# Antibody variants against the acetolactate synthase small subunit

Our target is the small, regulatory subunit of acetolactate synthase from Gammaproteobacteria, possibly just one domain of it. The site is mostly helical, a hydrophobic patch flanked by charges, and our binder is an antibody Fv.

Target: MLSGKIMLVKIQASGYGRDEVKRNTEIFRGQIIDVTPSLYTVQLAGTSDKLDAFLASIRDVAKIVEVARSGVVGLSRGDKIMR

Starting binder: VH: EVQLVESGGGLVQPGGSLRLSCAASGFTFSDSYMNWVRQAPGKGLEWVGEIRSKADGGTTHYAESVKGRFTISRDDSKNSLYLQMNSLKTEDTAVYYCARARIFYLDGILIRRPLYPWGQGTTVTVSS VL: DIVMTQTPLSLSVTPGQPASISCKSSQSLLPHPRITALNWVLQKPGQSPQRLIYEASRRDSGVPDRFSGSGSGTDFTLKISRVEAEDVGVYYCMQNFNLYTFGQGTKLEIK

The predicted pose of the binder on its target:
């Protein structure tokens, strides 16, 4: 039933843009896992739609430098759990 | 540096027309919703209207006080926002500010951010 | 239309004393459970408006800790713990739930 990916994204932002990236990371329930004076690295888990919406939410105030996504991971509560 | 600079204000008689411009720099203008806000002398701030990004249809919305008389447009190639004001009235006398609005979608819902940044404004005086 | 009502419309405060401004909206300003669509804007004398507080309680970059915002739903408050001379100006609440609407403004003066 649930499926998701993990995304790491390196984002270049300054001034107002840095504040917006930080807030939108919180809104999307992501984590800032690395910080430099000009860059944030954000970890975000979710469906492809959530990940794409996050990127769209910051594209106009920040430069997306690098993106890496995992493959899809999914679980269903199967009738049979392998035992 | 993010900047918005308004121009084109001046003195005009009632019934006249003016065209205001707002030059934008330091951000991706084409992705932003843009707004006009005005302030009559000694009065508070009044939202005038919005134009959406081209990607979101470039549509406009207006305050009732100006609907039918004012037209907002944009030229993304020039990073410029415009306000065409026709059939001007004395109550249109104000400082006119342009302001950026960012938007994003969360769970399919359109979210508007607060107006930021603001320009320095341009003064329109409608008087006989 | 969303109506924003501020009280008081004018404040005269001795430096170092607290100030409090109320803003009430005609409807709830929650477009999403994690987002409050209410902000506070300051217009200092002779200047253009500048953002002070967004999402009811979040200070913009460079805004001193003495400014705090609170509230939810329809009732919001801006507090200044110790007013300083540089705080003079007109404070507006503004909703960004559906387009934009401003309160009437509260003029803060030093006495």
């Amino acid at each position: 039933m649930l499926s998701g990916k993990i995304m790491l994204v390196k984002i270049q932002a300054s001034g107002y843009g840095r504040d917006e990236v930080k807030r939108n990371t919180e809104i999307f329930r992501g984590q800032i896992i690395d910080v430099t004076p000009s860059l944030y690295t954000v970890q975000l888990a979710g469906t492809s739609d959530k990940l794409d919406a996050f990127l769209a939410s910051i594209r106009d105030v920040a430069k997306i430098v690098e993106v890496a996504r995992s493959g899809v991971v999914g679980l269903s509560r199967g009738d049979k759990i392998m035992r | 540096e993010v900047q918005l600079v308004e121009s084109g204000g001046g003195l005009v008689q009632p019934g006249g027309s003016l065209r205001l411009s707002c030059a934008a720099s330091g951000f991706t203008f084409s992705d932003s919703y843009m707004n006009w806000v005005r302030q009559a002398p000694g009065k508070g701030l009044e939202w005038v209207g919005e134009i959406r990004s081209k990607a979101d249809g470039g549509t406009t919305h207006y305050a009732e006080s100006v609907k039918g008389r004012f037209t907002i447009s944009r030229d993304d190639s020039k990073n410029s926002l415009y306000l065409q004001m026709n059939s001007l009235k004395t109550e249109d006398t104000a400082v006119y500010y342009c302001a950026r609005a960012r938007i994003f979608y969360l769970d399919g819902i359109l979210i508007r951010r607060p107006l930021y940044p603001w320009g320095q404004g341009t003064t329109v005086t409608v008087s006989s | 239309d969303i109506v924003m009502t501020q009280t008081p419309l004018s404040l005269s405060v001795t430096p170092g004393q607290p100030a409090s401004i109320s803003c009430k909206s005609s409807q709830s300003l929650l477009p999403h459970p994690r987002i409050t669509a209410l902000n506070w804007v300051l217009q200092k004398p002779g200047q253009s408006p500048q953002r002070l507080i967004y999402e009811a309680s979040r200070r913009d970059s460079g805004v001193p800790d003495r400014f705090s915002g609170s509230g939810s739903g329809t009732d919001f408050t801006l507090k200044i713990s110790r007013v300083e001379a540089e705080d003079v100006g007109v404070y507006y609440c503004m909703q960004n739930f559906n387009l934009y609407t401003f309160g009437q403004g509260t003029k803060l003066e030093i006495k």

On one side of the site lie Y16, D19, E20 and R23; then come hydrophobic I27 and F28, with S57 through V61 alongside. Target residues have no prefix, H: and L: mark the binder's heavy and light chains, and numbering is sequential along each chain.

Every structure and change in binding here comes from computation, not experiment. We build each mutant on the best design so far, the incumbent, and compare the two.

## L:R58Y

We begin in CDR-L2, where L:R58 forms a salt bridge with E26 but also lies against R23, another positive charge. Probably, the swap to tyrosine leaves the binder holding the target more tightly, and on that prediction we keep it.

Tyrosine still rests on R23. Removing the repulsion seems to be worth more than the lost bridge.

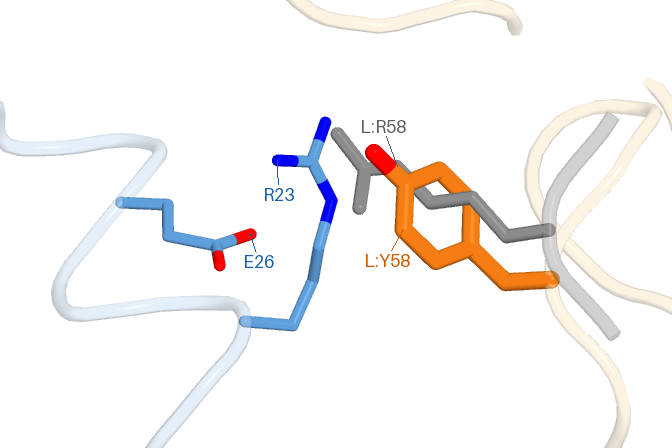
Here is L:R58Y, with the old side chain gray, the new one orange, and target residues R23 and E26 blue. These views use one predicted model apiece and draw its polar contacts as dashes; the discussion ignores those that don't recur across predictions.

## H:F104Y/L:Y54V

H:F104, in CDR-H3, sits on I27, F28 and S57, while framework residue L:Y54 grazes D19, E20 and R23. This pair of swaps is predicted to weaken binding greatly.

No reliable pose emerges. Burying a hydroxyl could be costly, as could losing the light-chain ring, but we cannot separate the two.

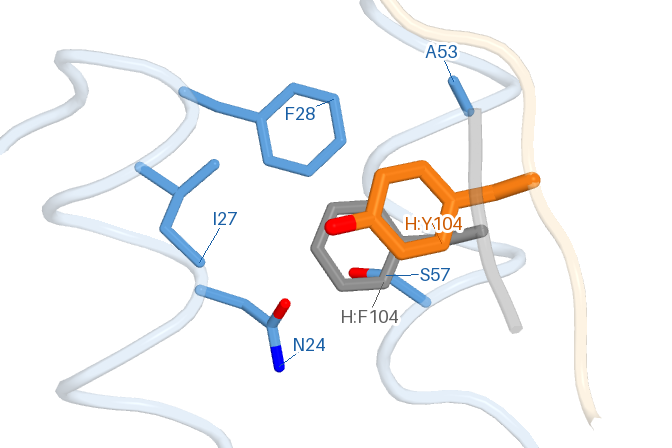
H:F104Y is shown with N24, I27, F28, A53 and S57.

## H:L106D

Also in CDR-H3, H:L106 nestles against I27 and F28. Under the swap to aspartate, predicted binding is far worse.

We get no trustworthy structure, but a carboxylate is presumably a poor partner for two hydrophobic side chains.

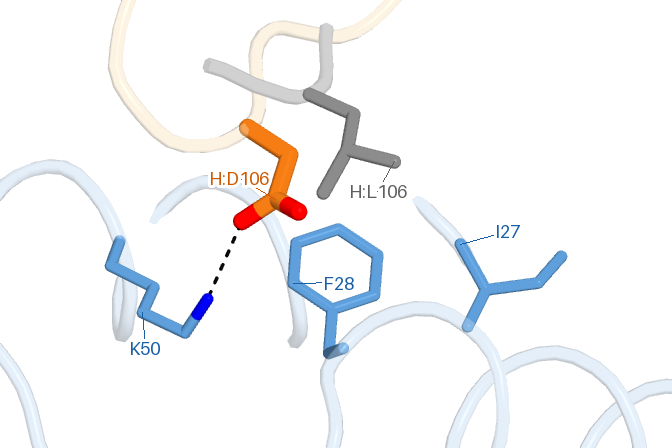
H:L106D appears beside I27, F28 and K50.

## H:F104L

Now leucine replaces the ring that covers I27, F28 and S57. Relative to the incumbent, H:F104L makes the modelled interaction weaker.

Leucine keeps I27 and F28 but misses S57, and H:R102 stops packing against D60. Apparently size and shape matter here as well as hydrophobicity.

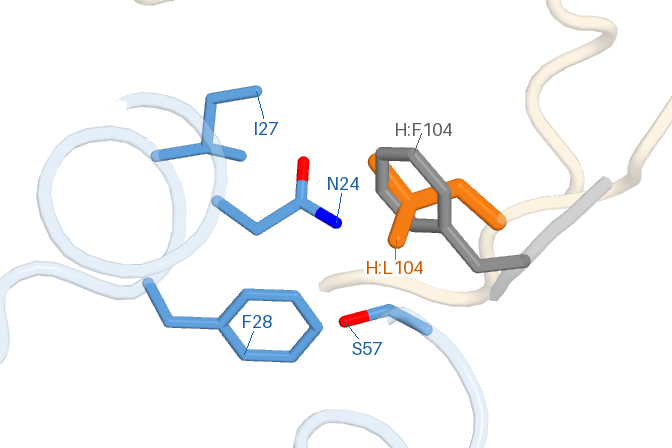
We see H:F104L with N24, I27, F28 and S57.

## H:D31Y

H:D31, in CDR-H1, has no lasting contact with the target. In the H:D31Y mutant, the binder's predicted hold is stronger, and we have a new incumbent.

The tyrosine lies against R59. Aromatic rings pack well on arginine, so this likely extends the interface.

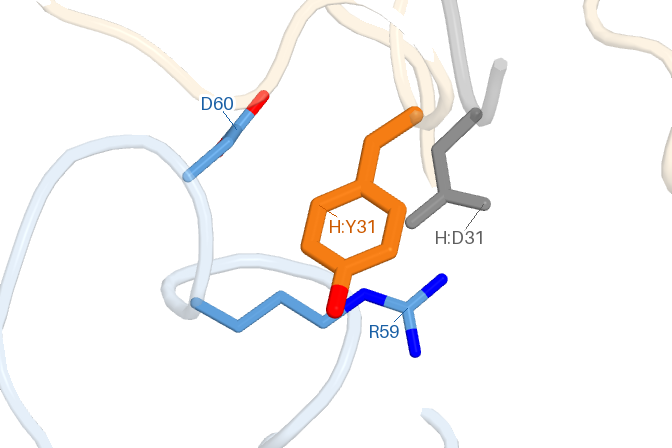
H:D31Y is drawn with R59 and D60.

## L:Y54D/L:S61H

L:Y54 brushes D19, E20 and R23, and L:S61, in CDR-L2, brushes G15, Y16 and D19. Together, these swaps are expected to leave the binder gripping far less tightly.

Yet contacts form: histidine meets G15 and Y16 and hydrogen-bonds to D19, while aspartate pairs with R23. The cost may lie in placing that aspartate near negative E20, or in framework residue L:R51 losing Y16.

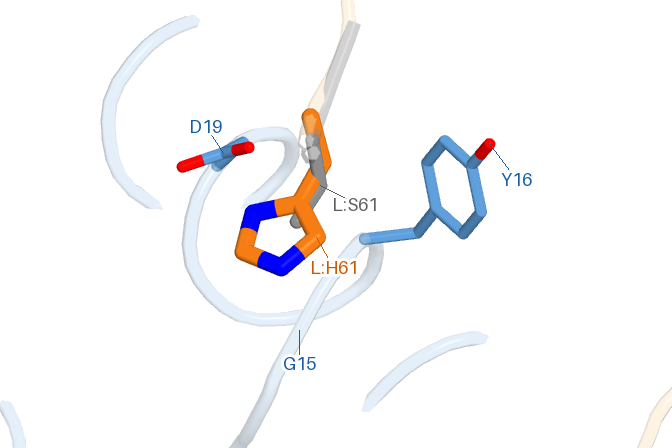
L:S61H is shown with G15, Y16 and D19.

## H:F104N

In this incumbent, H:F104 touches N24, I27, F28 and S57. A small, polar asparagine here sharply weakens computed binding.

The pose is uncertain. Since leucine costs less, the patch probably wants nonpolar bulk.

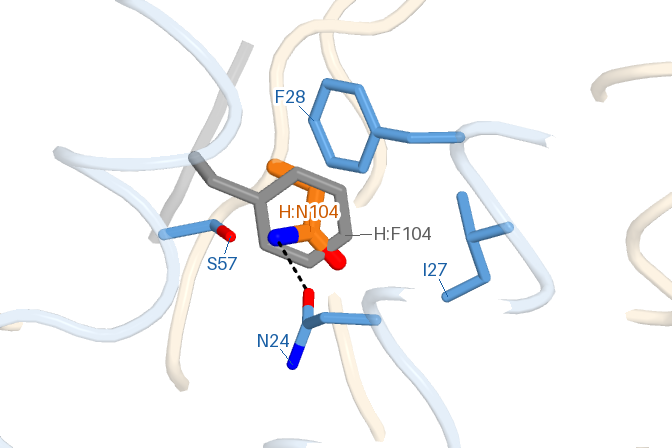
H:F104N appears among N24, I27, F28 and S57.

## L:E55W

Back in CDR-L2, L:E55 makes a salt bridge with R23. Under the swap to tryptophan, modelled binding is much worse.

There is no dependable pose to inspect. Lost charge or added bulk could each be responsible.

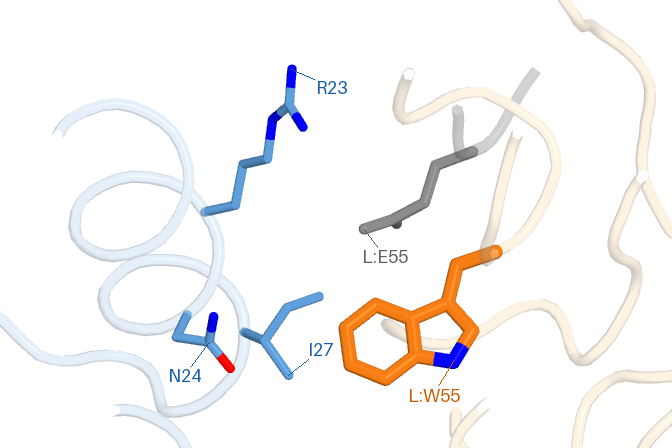
We see L:E55W with R23, N24 and I27.

## H:R100F

H:R100, in CDR-H3, only skims Y16 and D60. Relative to the incumbent, phenylalanine makes the predicted interaction neither appreciably stronger nor weaker, so arginine stays.

The ring packs against Y16 and V61, H:T28 gains packing and a backbone hydrogen bond with D60, and H:R102 reaches Y16, which L:R51 loses. Extra contacts need not add up to a gain.

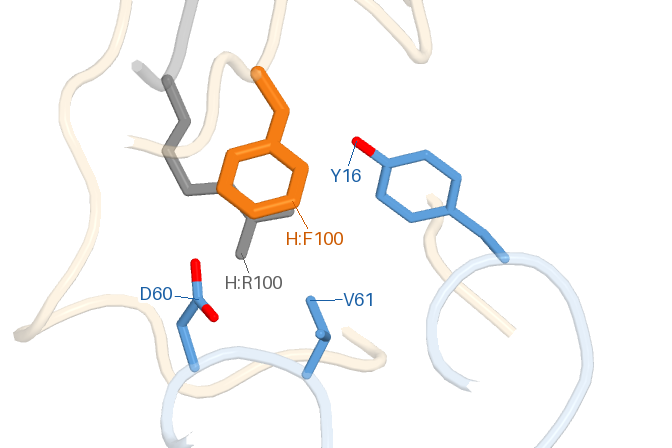
H:R100F is drawn with Y16, D60 and V61.

## L:E55S

This time we give L:E55, the salt-bridge partner of R23, a small side chain. In the serine mutant, the binder's computed hold is far weaker.

Again the pose is unresolved. With both large and small replacements faring badly, the missing negative charge is the likely common cause.

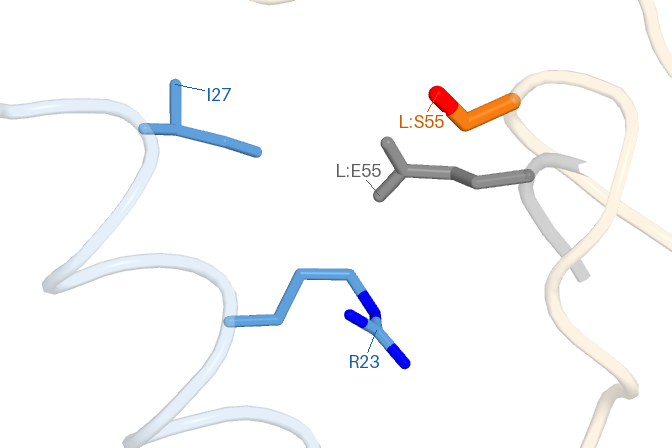
L:E55S appears beside R23 and I27.

## H:Y31N/H:R113F

H:Y31 leans on R59, and H:R113, in CDR-H3, forms a salt bridge with E20. Swapping both is predicted to leave the binder attached much less tightly.

We have no credible pose. One swap removes a packing ring and the other a paired charge, and either could matter.

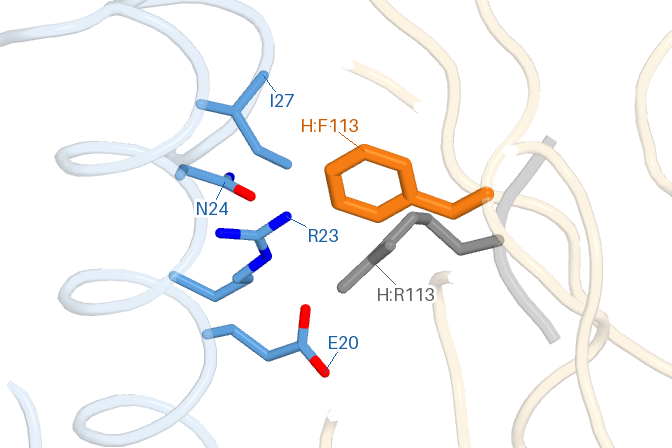
H:R113F is shown with E20, R23, N24 and I27.

## L:D60A

L:D60, in CDR-L2, puts its negative charge near that of D19. Trimming it to alanine strengthens predicted binding, and we carry this forward.

Alanine hardly touches D19, but L:R51 now forms a salt bridge there, and H:R102 packs against and hydrogen-bonds to Y16. Removing a repulsion seems to let other residues engage.

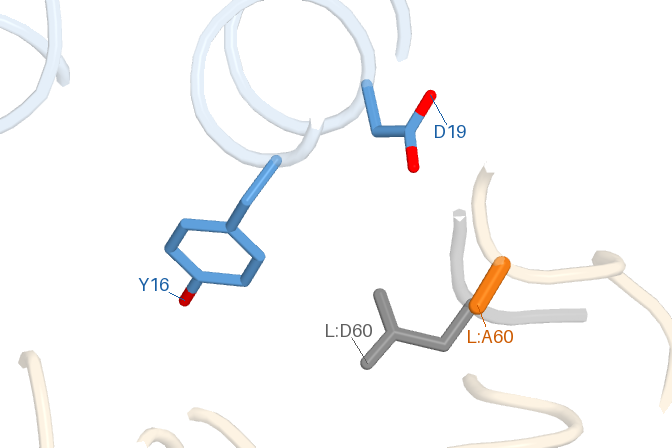
We see L:D60A with Y16 and D19.

## L:S61H

L:S61 now touches G15 and hydrogen-bonds to D19 through both backbone and side chain. Under the histidine swap alone, computed binding is essentially unaffected, so serine stays.

Histidine keeps G15 but loses the D19 bonds; the L:R51 bridge and L:Y54's packing on R23 also go. These losses don't explain the even result. That result does point to L:Y54D as the likelier culprit in the earlier pair, although the incumbent has since changed.

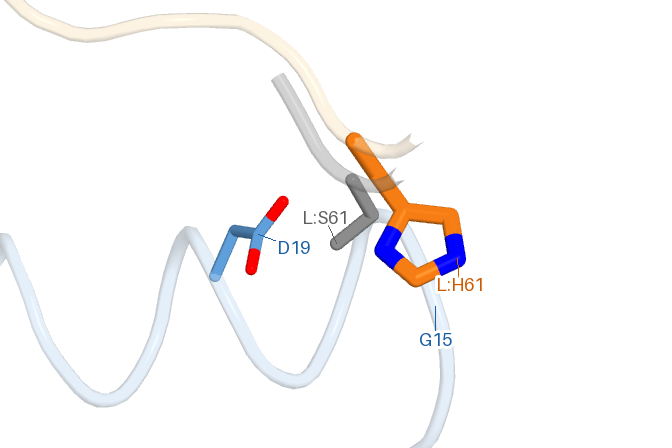
L:S61H is drawn with G15 and D19.

## H:R100M

We return to H:R100, in glancing contact with Y16, D60 and V61. Relative to the incumbent, methionine makes the modelled interaction far weaker.

Methionine finds no steady partner, and H:R102 loses its packing and salt bridge with E20 and its hydrogen bond to the S57 backbone. Perhaps a flat group, which arginine and phenylalanine both offer, supports the loop.

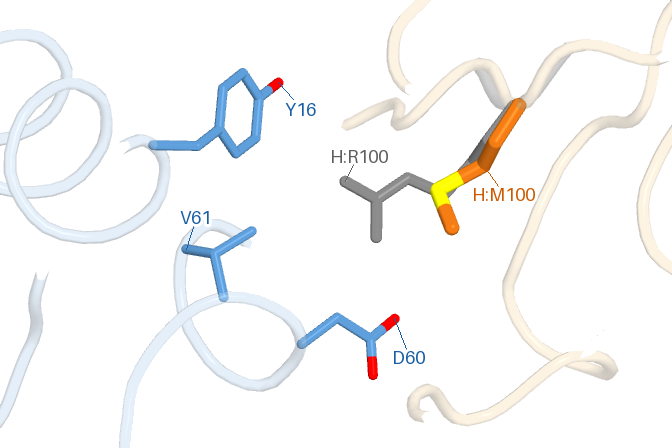
H:R100M appears with Y16, D60 and V61.

## H:D107E/L:I35V

H:D107, in CDR-H3, has no persistent target contact, while L:I35, in CDR-L1, rests on I27. In this double mutant, the binder's predicted hold is stronger, and both swaps join the incumbent.

Glutamate still makes no steady contact, and valine still rests on I27. The contacts don't explain the gain, and we cannot credit either swap alone.

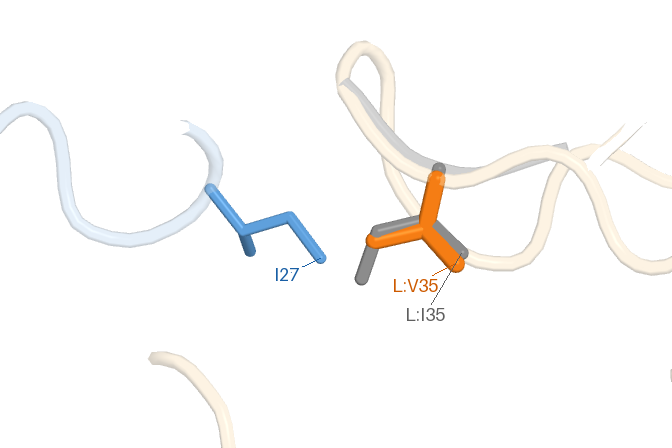
L:I35V is shown beside I27.

## H:L106K

Next, lysine replaces the leucine that covers I27 and F28. We can expect, from the prediction, that H:L106K leaves the binder holding far less tightly.

Lysine keeps only F28. L:Y58 gains a hydrogen bond to E26, but those from H:R102 to Y16 and from the L:S61 side chain to D19 disappear. This spot seems to reject either charge.

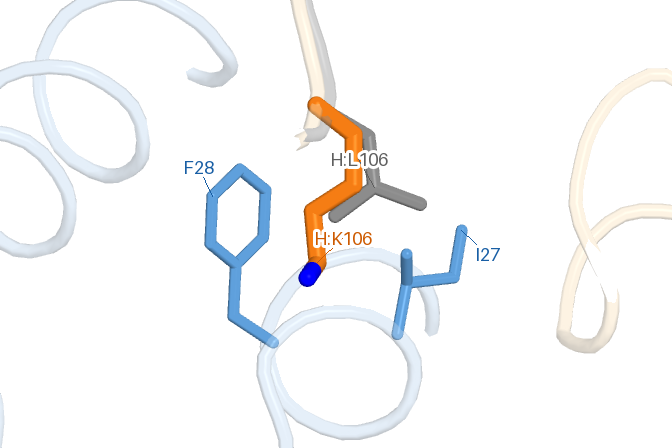
We see H:L106K with I27 and F28.

## L:N96S

L:N96, in CDR-L3, makes no sustained contact with the target. Shortening it to serine greatly weakens computed binding.

Serine makes none either. H:R113 gains a hydrogen bond to N24 and L:S61 reaches Y16, but H:R102 and H:Y116 both lose Y16. The effect looks indirect, possibly through the positioning of CDR-H3.

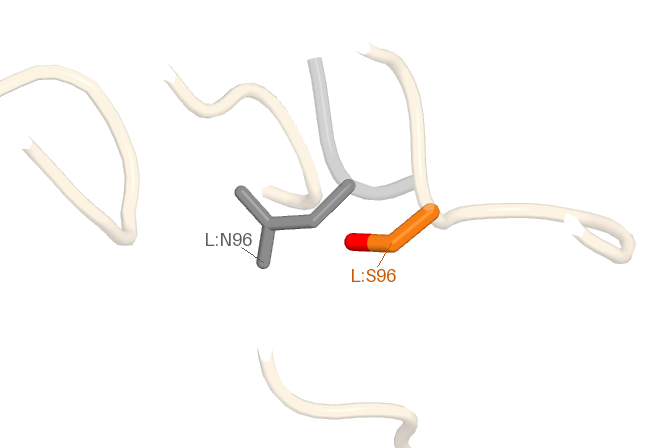
L:N96S is shown with no target residue close enough to draw.

## The resulting design

The best design overall carries H:D31Y/H:D107E/L:I35V/L:R58Y/L:D60A. It is predicted to bind far better than the start, with a confidently modelled interface.

Final binder: VH: EVQLVESGGGLVQPGGSLRLSCAASGFTFSYSYMNWVRQAPGKGLEWVGEIRSKADGGTTHYAESVKGRFTISRDDSKNSLYLQMNSLKTEDTAVYYCARARIFYLEGILIRRPLYPWGQGTTVTVSS VL: DIVMTQTPLSLSVTPGQPASISCKSSQSLLPHPRVTALNWVLQKPGQSPQRLIYEASYRASGVPDRFSGSGSGTDFTLKISRVEAEDVGVYYCMQNFNLYTFGQGTKLEIK

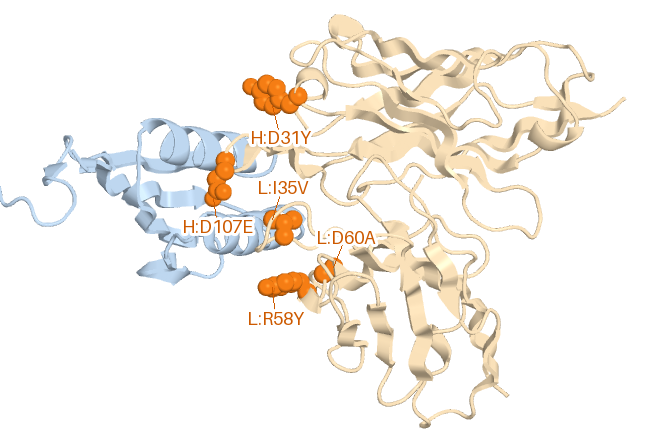
In the whole final complex, the target is pale blue, the binder pale orange, and side chains that differ from the start are orange spheres.

## What this target wants

So what do the predictions favor? Over the patch around I27 and F28, they favor nonpolar side chains: phenylalanine at H:104 and leucine at H:106, with L:V35 alongside.

Around that patch, they favor complementary charges. H:R102 pairs with E20 and D60, H:R113 with E20, L:R51 with D19, and L:E55 with R23. Tyrosines supply further packing: H:Y31 on R59, H:Y116 on Y16, and L:Y54 and L:Y58 on R23.

They disfavor polar or charged groups on the hydrophobic patch, arginine at L:58 beside R23, and an acid at L:60 near D19 or, probably, at L:54 near E20. And they suggest care with H:R100 and L:N96, where a swap can be costly even though the residue touches the target little or not at all.